# Tuning a minibinder against a HAD hydrolase-like protein

The target was a HAD hydrolase-like protein from Streptosporangiaceae, possibly a single domain of it. Its binding site centred on a β-strand and a neighbouring hydrophobic helix.

Target sequence: MSKSYLIGDRSSDIAAARAAGVRPILVRTGDGRTTEQAWGDAPACRVVDDLVAAAVEVVGGCSTGRRCTDSAL

Starting minibinder, 75 residues: SKKKRLIIEASEDQNAILVQGSDGKWLAIKFGDDGTAEAKLADTKEEAEAFAKTPIEDPMPRDEALDRLRDFADS

Backbone model:
Amino acid sequence: MSKSYLIGDRSSDIAAARAAGVRPILVRTGDGRTTEQAWGDAPACRVVDDLVAAAVEVVGGCSTGRRCTDSAL
Amino acid sequence: SKKKRLIIEASEDQNAILVQGSDGKWLAIKFGDDGTAEAKLADTKEEAEAFAKTPIEDPMPRDEALDRLRDFADS
């Protein structure tokens, strides 16, 4: 069983992922810091520093929610 | 600035990822439990999936495999 993630640096990438039923992740590289700042204290999805961090997340265990304690609550 | 959008498919069974690039090529990376990995550039998703199902044959440091991922994303 595989899980699909769309990695992007802009809100339009996050919206595209959701429309496709794919899990979004924002990276802070590229335009990502600007995108994250625009969200303020209400992030639209998981945010990681760069593509490598995203890859580690998707391999290393976001499936249990253990490390994904970002602000959904 | 330009959109940077990548699809990553994570394989729970093989501890591997498949990453589709903008030119239709795929990068497959398998991760070992000991800080090693193996990476392969594939022309098709099927080739990448087949690679992900096999054991690591030519291990490299995980950081090196992730550097290849970064280079792939920038291409």
């Amino acid at each position: 069983m595989s899980k699909s993630y769309l990695i992007g640096d802009r809100s339009s990438d996050i919206a595209a992922a959701r429309a496709a039923g794919v899990r979004p992740i924002l990276v802070r590289t590229g335009d990502g810091r600007t995108t994250e700042q625009a969200w303020g204290d209400a992030p639209a999805c998981r945010v990681v520093d760069d593509l490598v961090a995203a890859a580690v997340e998707v391999v290393g265990g976001c499936s249990t929610g253990r490390r994904c304690t970002d602000s959904a609550l | 600035s330009k959109k940077k959008r990548l699809i990553i498919e994570a394989s729970e069974d093989q501890n591997a990822i498949l990453v589709q690039g903008s030119d239709g090529k795929w990068l497959a990376i398998k991760f070992g439990d000991d800080g090693t990995a193996e990476a392969k550039l594939a022309d098709t998703k099927e080739e990448a999936e087949a690679f992900a199902k096999t054991p690591i044959e030519d291990p490299m440091p995980r950081d090196e495999a992730l550097d290849r991922l970064r280079d792939f994303a920038d291409s």

In the starting model, the binder's first strand paired with the target's strand, forming backbone hydrogen bonds from binder L6, I8 and A10 to target I7, Y5 and K3, respectively. Binder F31, L66 and L69 rested against V59, V52 and L51 of the target helix.

Each variant was built on the running best and compared with it. All structures and binding outcomes here are computer predictions, with no measurement behind them.

## 1. A10E

A10E, in the binder's first strand, was predicted to be tolerated. Like alanine, glutamate made the backbone hydrogen bond to target K3 and lay against target V58. Strand pairing uses main-chain atoms, which may explain why the added charge mattered little. The starting design remained the running best.

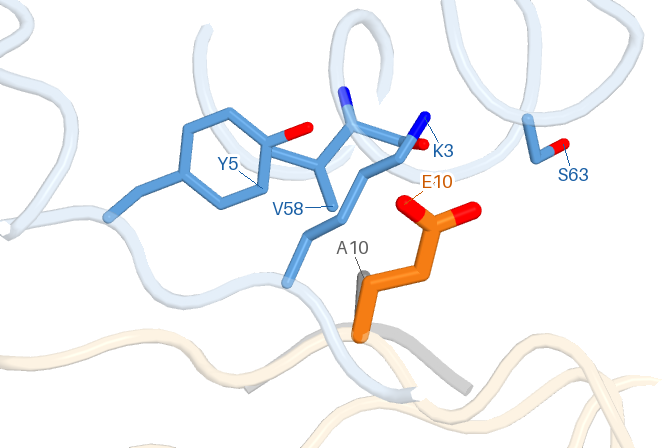
A10E beside target K3, Y5 and V58, with the old side chain in gray, the new one in orange and target residues in blue. Throughout, dashed lines are the polar contacts of just the one model drawn; only those that persist from model to model count as bonds in the text.

## 2. R70K

With R70K in the binder's second helix, the modelled interface held steady, and the substitution was set aside. Lysine kept arginine's contact with target V52 but lost its salt bridge to target D50, suggesting that this charge pair contributed little.

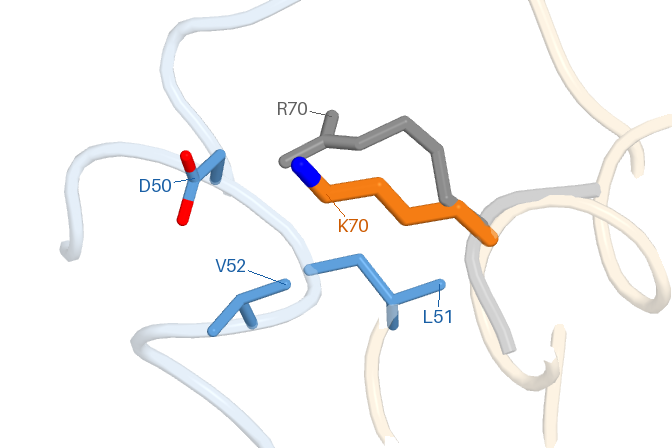
R70K near target D50, L51 and V52.

## 3. S1N

S1N, at the binder's N-terminus, made no appreciable difference to predicted binding and was not kept. Serine had formed a backbone hydrogen bond to target R10, whereas asparagine found no lasting partner. Binder A10 also lost its contact with target V58, and binder R70 its bridge to target D50, apparently at little cost.

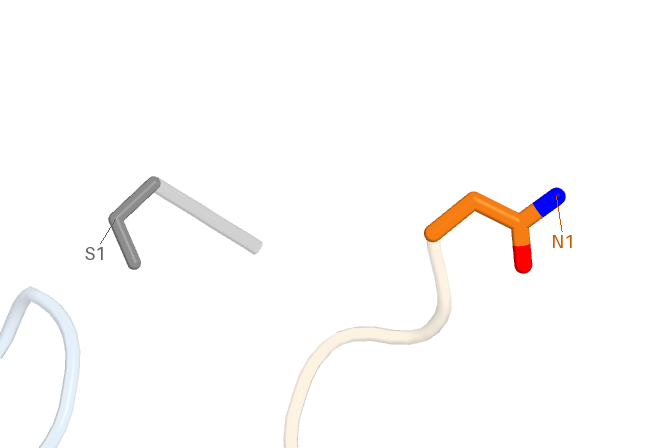
S1N, with the old binder laid onto the new pose and no target residue close enough to draw.

## 4. E12L + F31H

Combining E12L in a binder loop with F31H in the third strand was predicted to be damaging, and the pair was dropped. Binder E12 had formed a salt bridge with target K3, and binder F31 had covered target V59. The variant could not be placed reliably on the target, leaving its contacts unknown. A more polar histidine might suit the valine poorly, but either substitution could have been responsible.

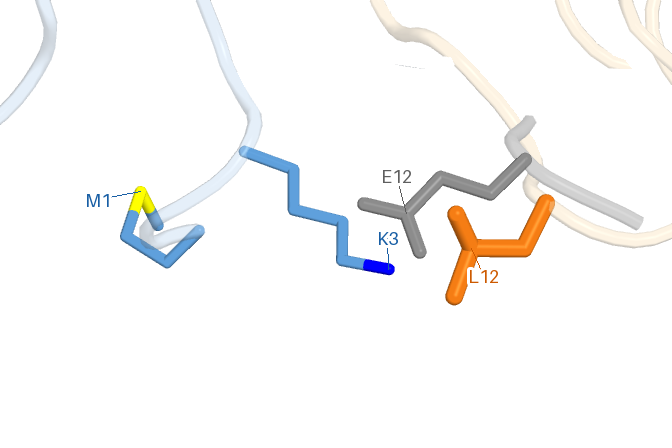
E12L with target M1 and K3.

## 5. Q14G

The modelled interface improved with Q14G, in the loop after the binder's first strand, making this the running best. Glutamine had no stable target contact, and glycine only grazed target V59. Meanwhile, the salt bridges from binder E12 and R70 disappeared. These contacts do not explain the gain, though glycine's backbone freedom may have let the loop settle more comfortably.

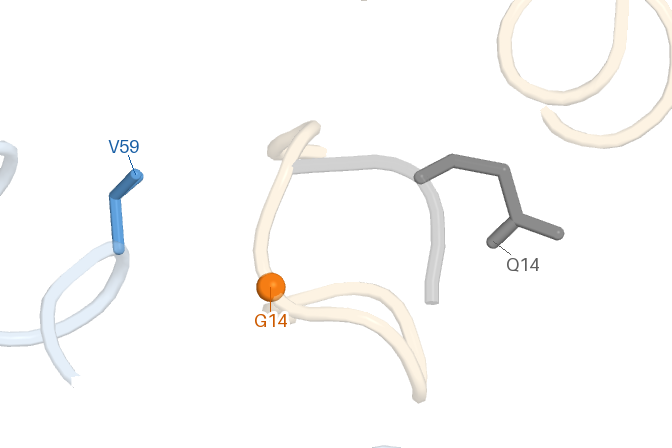
Q14G near target V59, with the old binder laid onto the new pose.

## 6. A10P + T54Q

A10P in the binder's first strand, together with T54Q in a loop, was predicted to be advantageous, and both were carried forward. Proline, which has no backbone NH, lost the hydrogen bond to target K3 but stayed against target V58. Binder I8 now reached V58 too, and binder E9 gained packing and a salt bridge with target K3, while binder E12 let go of target M1.

Binder position 54 had no steady target contact before or after. That makes proline the likelier contributor, although neither substitution was tested alone.

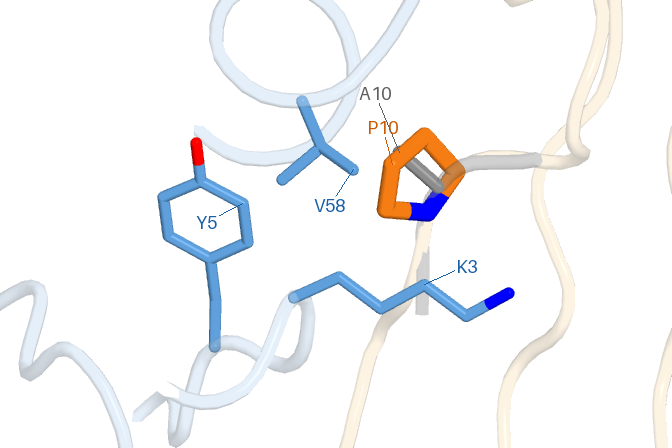
A10P alongside target K3, Y5 and V58.

## 7. R70D

Reversing a charge in the binder's second helix with R70D was predicted to be tolerated. Arginine by now only brushed target V52, and aspartate similarly brushed target L51. The binder's N-terminal residues gained contacts with target D9, R10 and D31, but with no net benefit. As with R70K, the running best stayed in place, suggesting that position 70 was peripheral.

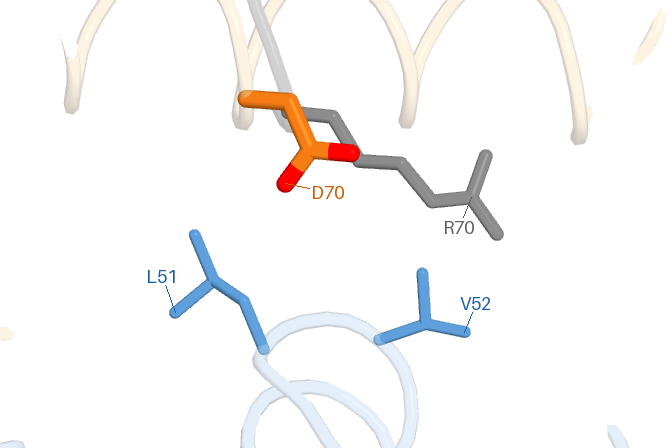
R70D next to target L51 and V52.

## 8. N15D

The binder loop substitution N15D left the modelled interface about as good as before and was not adopted. Neither residue engaged the target consistently. Target K3 traded its salt bridge with binder E9 for packing against binder P10, another hint that individual charge pairs counted for little here.

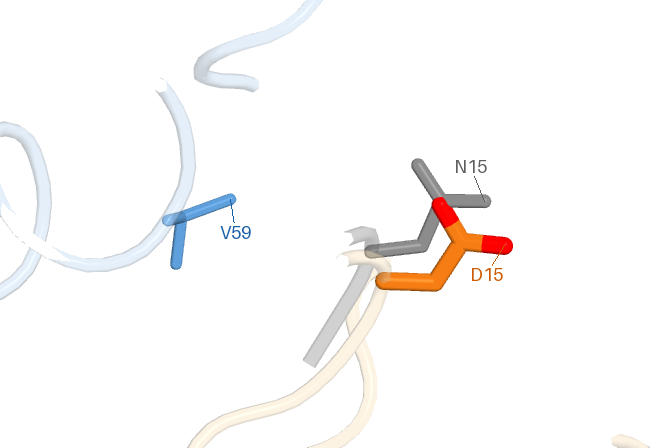
N15D near target V59.

## 9. K2L + F31M

The modelled interface deteriorated when K2L, in the binder's N-terminal loop, was paired with F31M in its third strand. Lysine had scarcely reached target R10, whereas leucine lay against target I7 and G8 and made a backbone hydrogen bond to target D9. Binder I17 also gained contact with target A55.

However, methionine lost the phenylalanine's contact with target V59, and binder E9 lost its salt bridge. Losing the ring's packing may have outweighed the additions, but the two effects were not separated. Both substitutions were discarded.

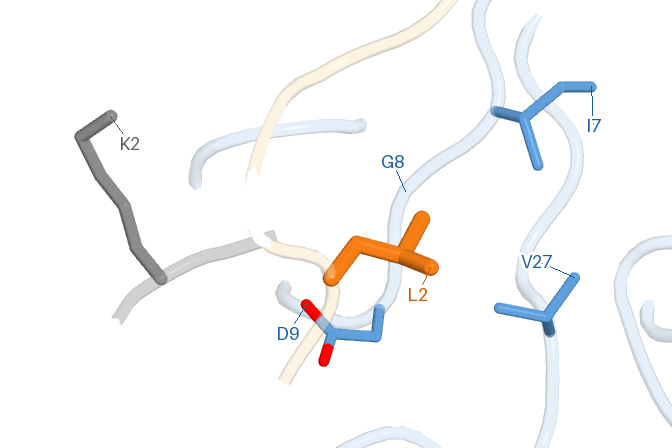
K2L with target I7, G8, D9 and V27, the old binder laid onto the new pose.

## 10. F72W

F72W, in the binder's second helix, was predicted to be advantageous and joined the running best. Neither aromatic residue made steady contact with the target. Elsewhere, binder I8 and I17 both gained packing against target A55, while binder E9 lost contact with target S4. The larger ring may have acted indirectly, adjusting how the binder presented its strands to the target helix.

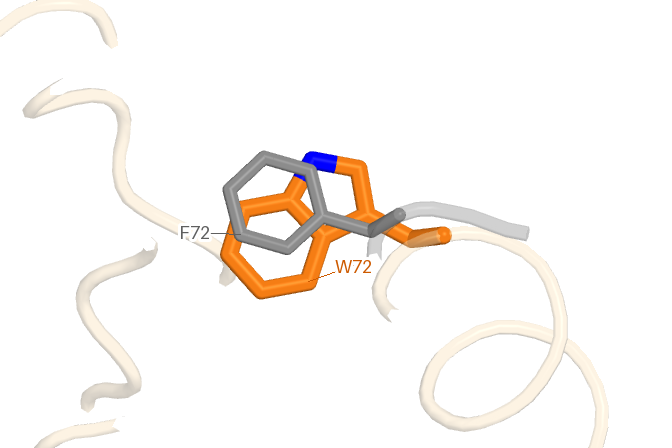
F72W, with no target residue near enough to be shown.

## 11. D67A

D67A, also in the binder's second helix, was predicted to be neutral and was not retained. Neither aspartate nor alanine held a target contact, and no contacts changed elsewhere. Although it neighbours binder L66, this position seemed to play little part in the interface.

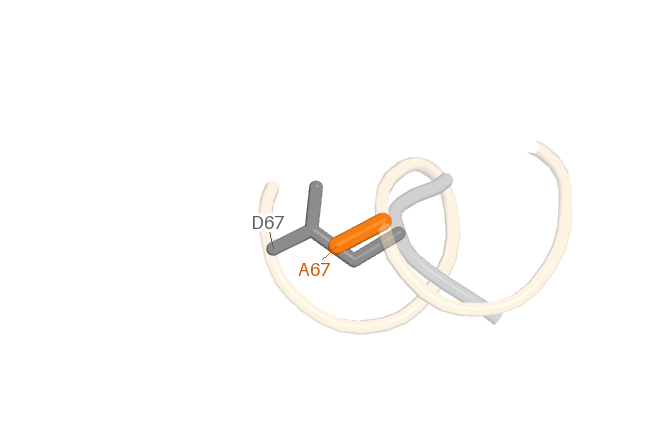
D67A, with no target residue within drawing range.

## 12. F31V

On its own, F31V in the binder's third strand was predicted to be damaging, so phenylalanine stayed. Valine failed to keep the contact with target V59. Binder I8 also lost target A55, although binder E9 regained target S4.

This variant isolated position 31. Both valine and methionine are hydrophobic, yet both lost target V59, which suggests that the reach and flat shape of phenylalanine mattered. Histidine, tried earlier, offers a ring, but a smaller and more polar one.

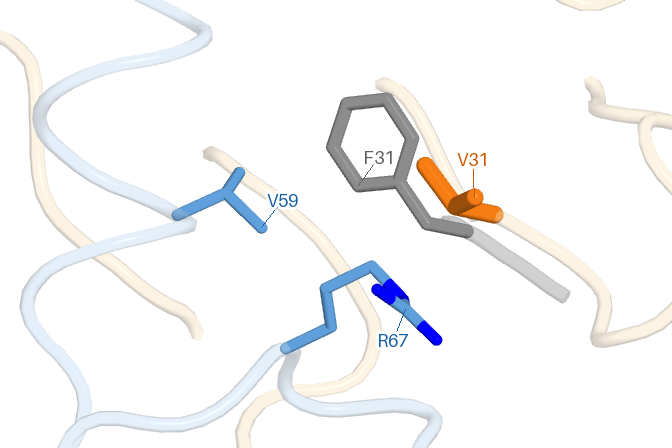
F31V beside target V59 and R67.

## 13. K3R + L69N

With K3R in the binder's N-terminal loop and L69N in its second helix, the modelled interface deteriorated sharply, and the variant was rejected. Binder K3 had leaned on target D9 and binder L69 on target L51, but neither replacement kept a stable contact. Binder I8 lost target A55 as well.

Lysine to arginine preserves charge, whereas leucine to asparagine swaps a hydrophobic partner for a polar amide. L69N is therefore the more plausible cause, though it was not tested separately.

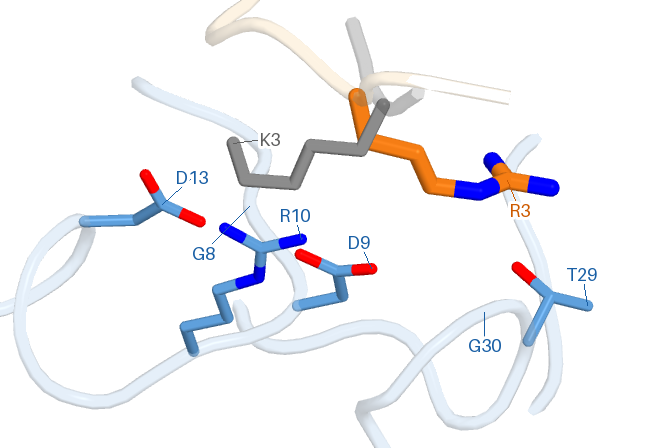
Binder K3R among target G8, D9, R10 and D13.

## 14. R5M + L6F

R5M + L6F, where the binder's N-terminal loop enters its first strand, improved the modelled interface and became the running best. Methionine kept arginine's packing against target L6 while giving up the contact and salt bridge with target D13. Phenylalanine preserved the backbone hydrogen bond to target I7 and the contact with target L51, and added packing against target I7.

Binder I8 also gained target A54, binder L66 gained target V56, and binder L69 gained target V52. Broader hydrophobic contact probably outweighed the lost charge pair, though the credit cannot be divided between the substitutions.

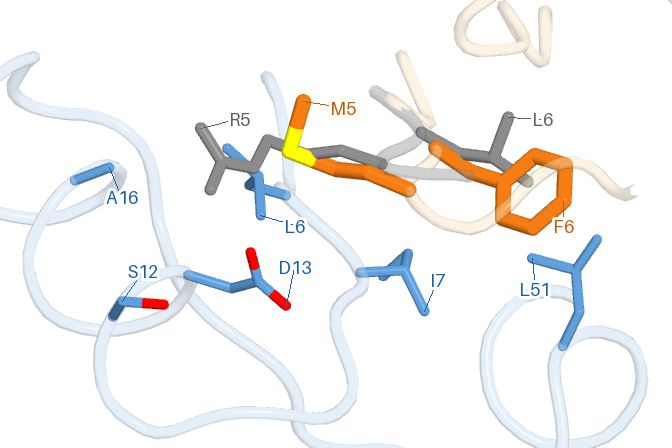
Binder R5M and L6F with target L6, I7, D13 and L51.

## 15. F6A + P10A

F6A + P10A, both in the binder's first strand, was predicted to be severely damaging and was not kept. Binder A6 retained the hydrogen bond to target I7 and contact with target L51, but lost the ring's packing on target I7. Binder A10 recovered the hydrogen bond to target K3 while losing proline's contacts with target Y5 and V58. Binder I7 also came away from target L6.

Backbone pairing was thus extended even as the design fared much worse, suggesting that the strand needed side-chain packing as well.

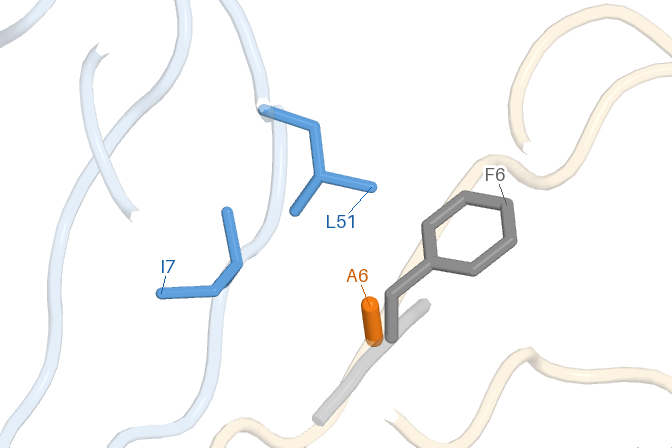
F6A next to target I7 and L51.

## 16. I8N + N15W

Pairing I8N in the binder's first strand with N15W in the following loop made the modelled interface deteriorate greatly, and the running best stood. Binder I8 had hydrogen-bonded to the backbone of target Y5 and nestled among target I7, A54, A55 and V58. Binder N15 had only skimmed target V59.

No dependable bound arrangement emerged for the variant. Burying a polar amide in that hydrophobic patch would probably be costly, though the bulky tryptophan may also have interfered.

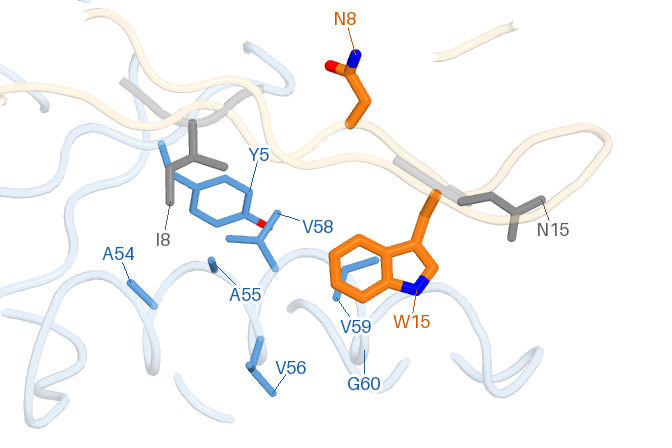
I8N and N15W near target Y5, A54, A55, V58 and V59, with the variant laid onto the earlier design's pose.

## The resulting design

The overall best was variant 14, carrying R5M + L6F + A10P + Q14G + T54Q + F72W. Its interface was modelled with confidence, and its predicted binding was far better than that of the starting design.

Final sequence: SKKKMFIIEPSEDGNAILVQGSDGKWLAIKFGDDGTAEAKLADTKEEAEAFAKQPIEDPMPRDEALDRLRDWADS

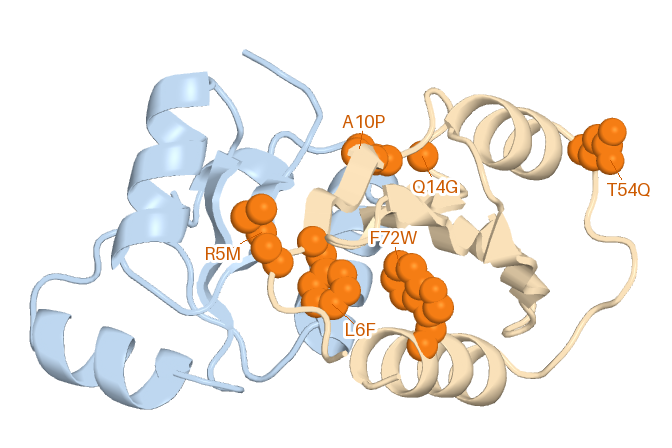
The final complex, with the target in pale blue, the binder in pale orange and side chains that differ from the start as orange spheres.

## What this target wants from a binder

The predictions favored a paired strand backed by broad hydrophobic packing. Binder F6 and I8 did both jobs, bonding to the backbone of target I7 and Y5 while covering the adjoining helix. The preferred pattern was an aromatic residue at binder position 6, a branched hydrophobic one at 8 and proline at 10, with binder M5 and I7 against target L6. Much of that evidence came from paired substitutions.

Along the target helix, the models favored phenylalanine at binder position 31 against target V59, with binder I17 alongside, and leucines at binder positions 66 and 69 over target L51, V52 and V56. Binder G14 and W72 each helped with little or no direct contact.

Salt bridges to target K3, D13 and D50 appeared dispensable. The changes to avoid, according to the predictions, were shrinking the binder's packing side chains or making them polar, most clearly at position 31 and probably also at 6, 8, 10 and 69.